# Side-chain replacements in a minibinder against a short chain dehydrogenase-like protein

## The starting design

The starting design is a 72-residue helical minibinder that sits against a short chain dehydrogenase-like proteobacteria domain-containing protein from Erythrobacteraceae. All structures and binding effects described here are computed, not measured.

Target sequence, possibly one domain of the protein: MGEARHVDWECQRDLPQGALNAHTFFVSQMLPIVREAIEDAACLSLTVALPPAGSDHDGWRKSLAGDLARTYAPKRVNIAGGEPGAALDRVLDYLKDAPGVTGHYVQAHD

Starting binder sequence: MSFEEAIEKLAKFVEEYIKKFPDEEVLYKQKQAEIKGESKEEIEKELEMAEEFFDEDDITVLMYKKMLEYLN

Here is the predicted structure of the unmutated complex.
């Protein structure tokens, strides 16, 4: 009946300013929800879509993507960053169907 | 070279990356296993798509490029 699926988990709010604050808030308030979605038996892959952020956030976003992918392998888990729009949609579409692409943080570009 | 022989050469290439980045072994092996189930044509398409999103020195891109090199 149900087919195993890809999930786009889109962050519905702004994160606090500053890389440490954003990282701390996401891990404490949102990551448990993301993990529940990944752990659903119907989920084969999941992409976390985060709002755009400066390069000082790259470290925690990349590390989290890798940690989630290693923990839930062989499910594919990636993180995308960017403003809603065509560039982010292209990243999300790529990550949805890209065989073996996991553990990456991919930022939308023009 | 046959597809199976190319896969064996890819495995040796991947092992050198694992020596450099041992924490990534699970993910590199997962990617390698995915490639084993693909055709040359699928790998060509996936490389074109990957090059849009990843740098030329990204392991994702390099695995595809090596596989195509071995198959030619």
């Amino acid at each position: 009946m149900g087919e195993a699926r890809h999930v786009d988990w889109e962050c519905q709010r702004d994160l606090p300013q500053g890389a440490l604050n954003a990282h701390t808030f996401f891990v404490s308030q949102m990551l448990p929800i993301v993990r529940e979605a990944i752990e659903d038996a119907a989920c084969l892959s999941l992409t976390v879509a985060l709002p755009p952020a400066g390069s000082d956030h790259d470290g925690w976003r990349k590390s989290l993507a890798g940690d989630l992918a290693r923990t839930y392998a062989p499910k594919r888990v990636n993180i995308a960053g960017g403003e809603p729009g065509a560039a982010l949609d292209r990243v999300l579409d790529y990550l949805k169907d890209a065989p073996g692409v996991t553990g990456h943080y991919v930022q939308a570009h023009d | 070279m046959s597809f199976e022989e190319a896969i064996e050469k890819l495995a040796k290439f991947v092992e050198e990356y694992i020596k450099k980045f041992p924490d990534e072994e699970v993910l590199y092996k997962q990617k390698q296993a995915e490639i084993k189930g693909e055709s040359k044509e699928e790998i060509e398409k996936e490389l074109e798509m990957a090059e849009e999103f990843f740098d030329e020195d990204d392991i994702t891109v390099l695995m595809y490029k090596k596989m195509l090199e071995y198959l030619n």

On binder helix 2, E24 forms a salt bridge with target R70, and L27 lies against target A69 and R70. Q30 and K31 hydrogen-bond to the target backbone at P74 and P99, respectively, while E34 rests on target P99 and G100.

On binder helix 3, E46 meets target P99, M49 meets target Y94, and E52 pairs with target R90. F53 and the loop residue F54 cover a largely hydrophobic patch around target Y94 and V106. T60, on helix 4, hydrogen-bonds to target H104.

## The hydrophobic patch and its polar surroundings

The first candidate, F53->L, is predicted to be strongly deleterious. The phenylalanine spans target R90, V91, Y94 and V106, whereas the leucine variant cannot be placed reliably on the target. A smaller, branched side chain probably covers this patch less well than a flat ring.

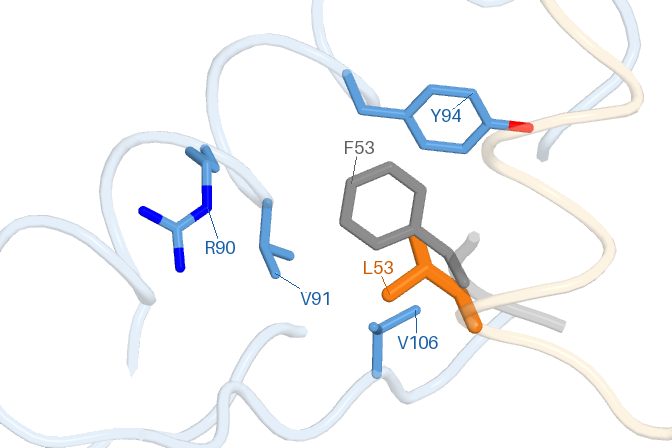
F53->L beside target R90, V91, Y94 and V106, with the old side chain in gray, the new one in orange and target residues in blue. Each close-up shows one of several predicted models, with close polar atoms joined by dashes; the text goes by what most predictions agree on, which may be fewer bonds.

With V26->I on helix 2, predicted binding is improved. Both side chains only graze target A73, so the contacts do not explain the gain. This candidate becomes the current lead.

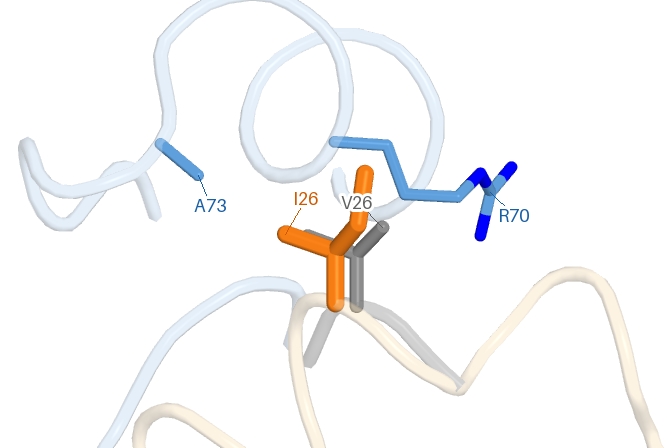
V26->I near target R70 and A73.

Combining E24->K, K31->D and T60->G sharply reduces predicted binding, and no dependable pose emerges. Lysine would face the like-charged target R70, aspartate cannot donate K31's hydrogen bond to target P99, and glycine lacks a hydroxyl for target H104. Any of these could contribute.

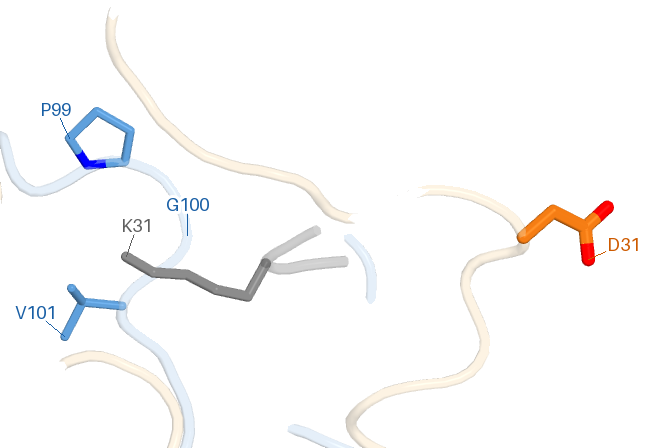
K31->D laid onto the earlier design's pose, with target P99, G100 and V101.

The set Q30->N, E34->D and E52->Q is predicted to be highly deleterious. The shorter N30 still touches target P74 but loses the backbone hydrogen bond. D34 leaves target P99 and bonds to the backbone of target G100, while Q52 gives up the salt bridge to target R90. Their separate effects are unresolved.

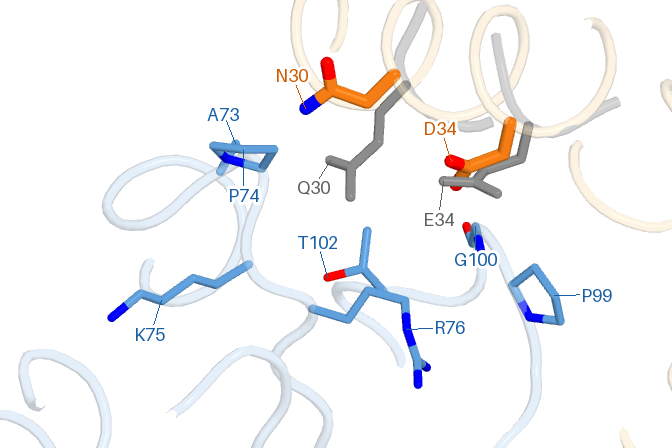
Q30->N and E34->D among target residues including P74, P99 and G100.

With E52->R, F54->Y and D58->P together, predicted binding is greatly reduced. The modelled complex is too uncertain to supply new contacts. Arginine reverses the charge facing target R90, tyrosine adds a hydroxyl to a ring nestled among target Y94, V101, H104 and V106, and proline restricts a binder loop near target H104.

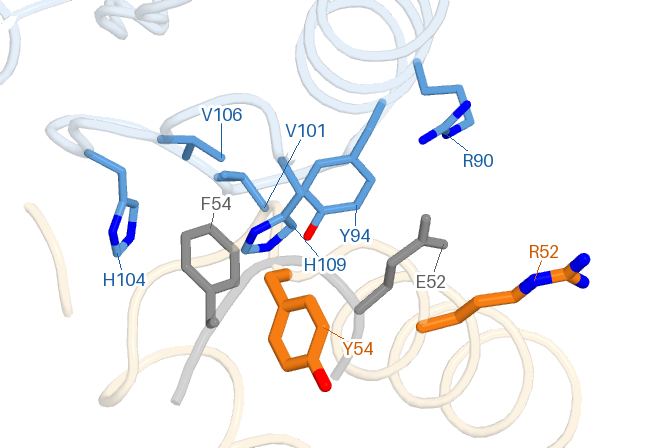
F54->Y and E52->R laid onto the earlier design's pose, with target residues including R90, Y94 and H104.

The combination of E24->D, K31->R and F53->M is predicted to be markedly deleterious. D24 keeps the bridge to target R70, and R31 engages target G100, V101 and H104. M53 retains target V91 and Y94 but loses R90 and V106, and binder E52's salt bridge also disappears. Losing the ring may matter, as with leucine, although it is not isolated here.

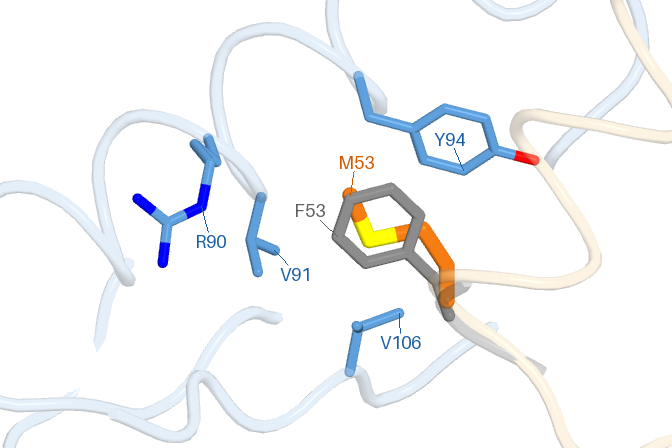
F53->M beside target R90, V91, Y94 and V106.

A candidate bearing Q30->K, F54->E and D58->E shows much reduced predicted binding and no trustworthy pose. Putting a carboxylate where F54 meets the hydrophobic patch is a plausible cause. However, Q30's bond to target P74 is also at stake, and the replacement at the peripheral D58 is not tested alone.

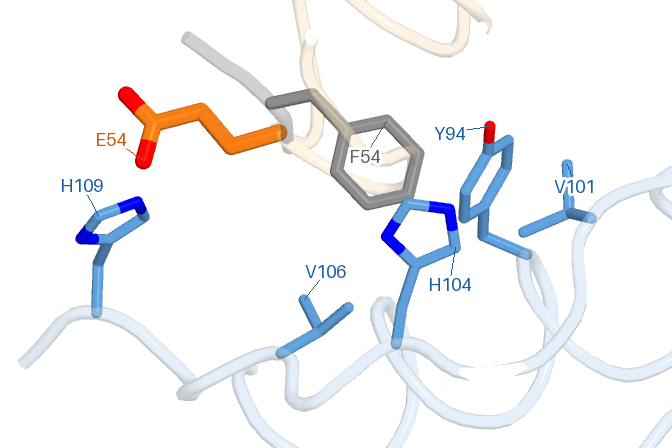
F54->E laid onto the earlier design's pose, with target residues including Y94, V101, H104 and V106.

## Helix 2 and the target loops

Together, E34->Q, E52->K and I59->M are predicted to be beneficial, and all three enter the current lead. Q34 rests on target P99 and G100 as glutamate does, and position 59 has no lasting target contact in either form. K52 gives up the bridge to target R90, which therefore appears dispensable. The contacts leave the gain unexplained.

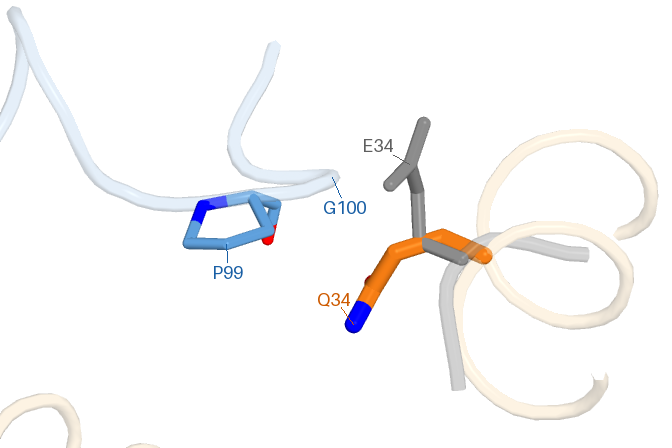
E34->Q against target P99 and G100.

E24->G reduces predicted binding. The salt bridge to target R70 disappears, and a new backbone hydrogen bond from binder D23 to that arginine apparently fails to compensate.

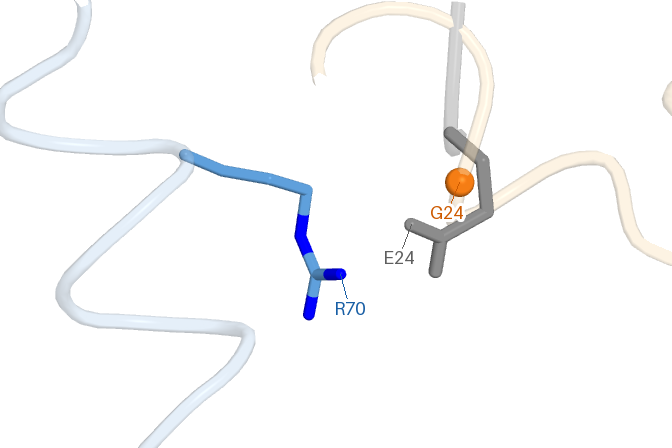
E24->G beside target R70.

A33->S is predicted to be roughly neutral and is not retained. Neither side chain holds a contact with the target, which probably explains the tolerance.

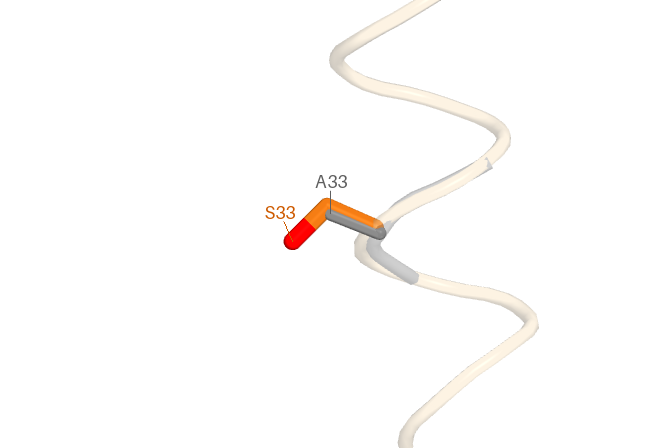
A33->S, with no target residue close enough to be drawn.

For Q30->N, Q34->E and E46->Q, predicted binding is substantially reduced. Packing on target P74, P99 and G100 persists, but N30 again lacks the backbone bond to target P74. Elsewhere, binder K31 shifts its bond from target P99 to G100, and F53 leaves target R90. Both N30 candidates suggest that glutamine's reach matters, though neither isolates it.

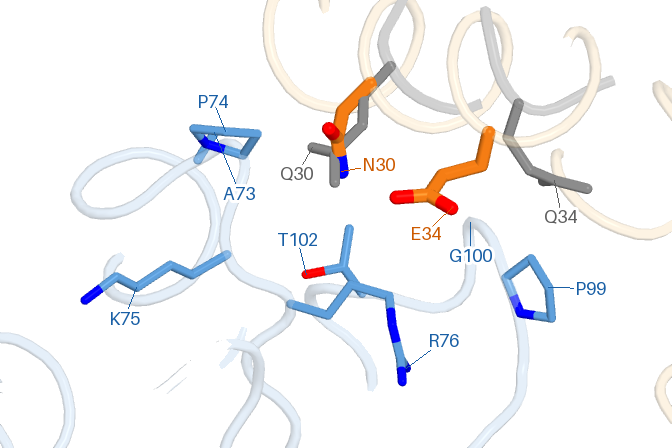
Q30->N and Q34->E among target residues including P74, P99 and G100.

## The aromatic pair and the edges of the interface

The candidate with D23->G, I43->L and F53->Y has improved predicted binding and becomes the current lead. Y53 keeps a ring on target Y94 and V106, though it no longer touches R90 or V91. Position 23 still skims target R70, position 43 makes no stable target contact, and binder K31 moves its bond from target P99 to G100. No single replacement can be credited.

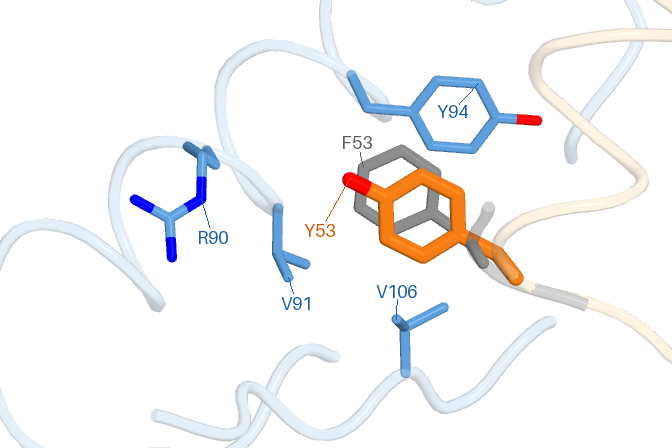
F53->Y beside target R90, V91, Y94 and V106.

Introducing G23->M, L27->I and F54->Y is predicted to be severely deleterious. I27 touches target T102 instead of A69 and R70, and binder K31 loses its bond to target G100. Y54 gains a hydrogen bond to target H104 but loses target V101, while the M23 backbone bonds to target R70. The new bonds seemingly cannot offset the disturbed packing.

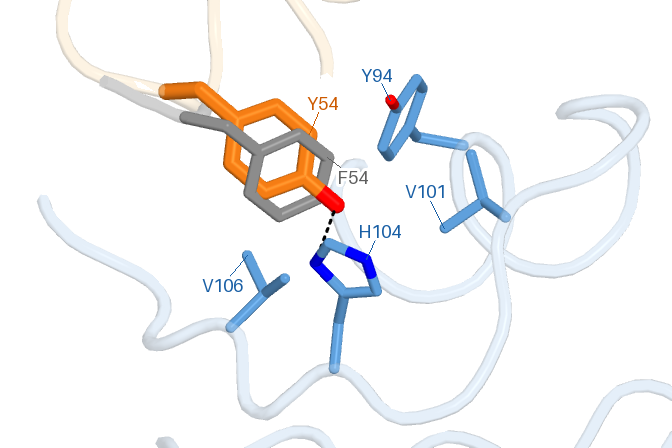
F54->Y among target Y94, V101, H104 and V106.

With G23->T alone, predicted binding is reduced. Threonine, like glycine, only brushes target R70. Binder K31 returns its bond to target P99 and Y53 gains target V91, but these shifts offer no clear explanation.

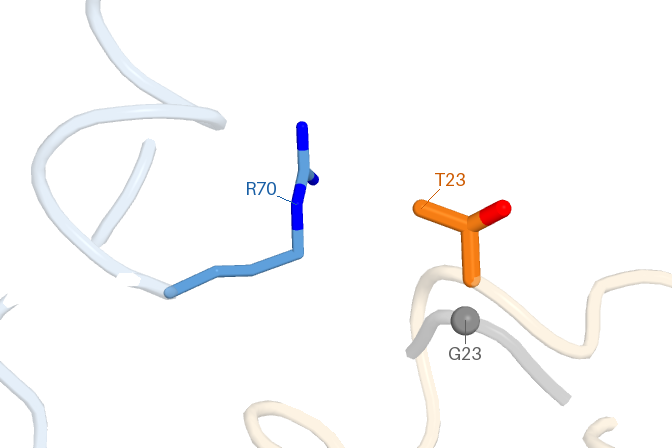
G23->T near target R70.

The replacements G23->D, K31->T and M49->P are jointly predicted to be deleterious. D23 remains peripheral, while the short T31 loses the bond to target G100. P49 still meets target Y94, although proline may strain helix 3. Binder Q34 also leaves target G100, and D58 replaces T60 as the partner of target H104.

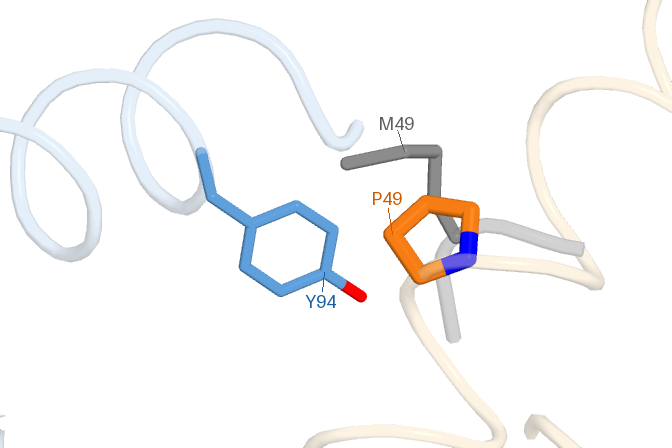
M49->P against target Y94.

E24->L leaves predicted binding greatly reduced. Leucine makes only glancing contact with target R70 and cannot pair with its charge. Alongside the glycine result, this supports an acidic residue here.

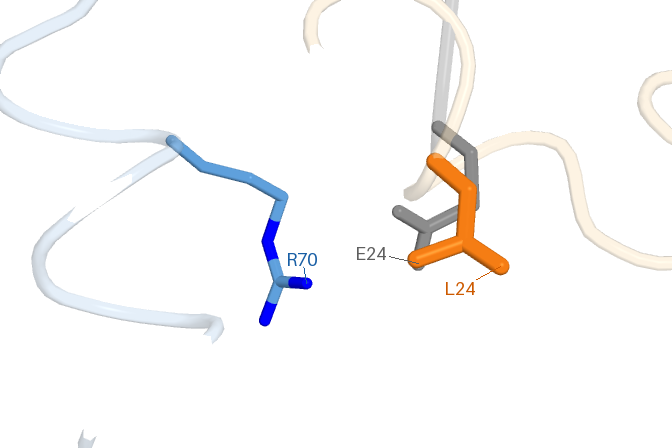
E24->L beside target R70.

The loop replacement E38->P is predicted to be strongly deleterious. A marginal contact with target P99 vanishes, and binder K31 gains bonds to target T102 and H104. These contacts do not account for the loss, which may reflect proline constraining the loop between helices 2 and 3.

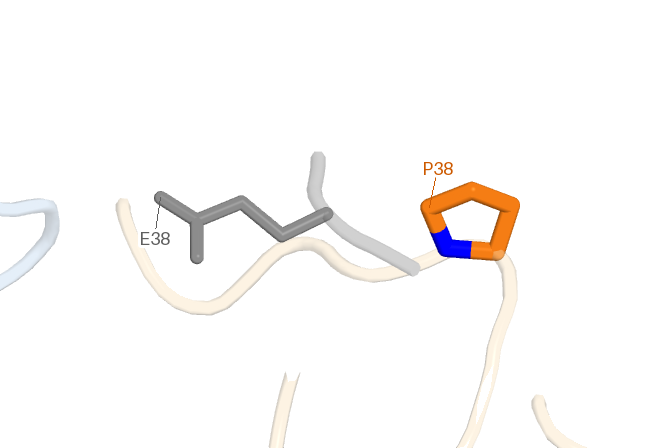
E38->P, with the old binder laid onto the new pose and no target residue close enough to be drawn.

## The complete interface

The best design overall carries D23->G, V26->I, E34->Q, I43->L, E52->K, F53->Y and I59->M. Its predicted binding is greatly improved over the start, and its interface, where I26 now lies against target A73, is modelled with confidence.

Final binder sequence: MSFEEAIEKLAKFVEEYIKKFPGEEILYKQKQAQIKGESKEELEKELEMAEKYFDEDDMTVLMYKKMLEYLN

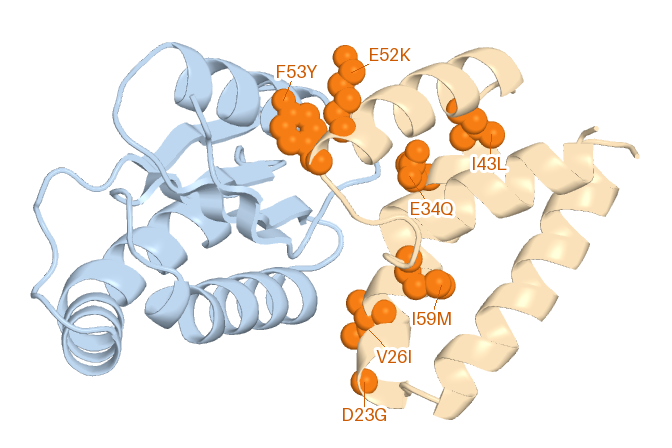
The final complex, with the target in pale blue, the binder in pale orange and side chains that differ from the start as orange spheres.

The predictions favor aromatic rings over target Y94 and V106, with tyrosine or phenylalanine at binder position 53 and phenylalanine at 54. Along helix 2, they favor an acid at 24 for target R70, leucine at 27 for target A69 and R70, glutamine at 30 for the backbone of target P74, and lysine at 31 for the backbone around target G100. Binder I26, Q34, E46, M49 and T60 complete the interface, and a salt bridge to target R90 appears unnecessary.

Single replacements argue against leucine at 53, glycine or leucine at 24, threonine at 23 and proline at 38. Less certainly, because they occur only in combinations, the predictions also disfavor shorter side chains at 30 and 31, a hydroxyl or charge at 54, and proline within helix 3.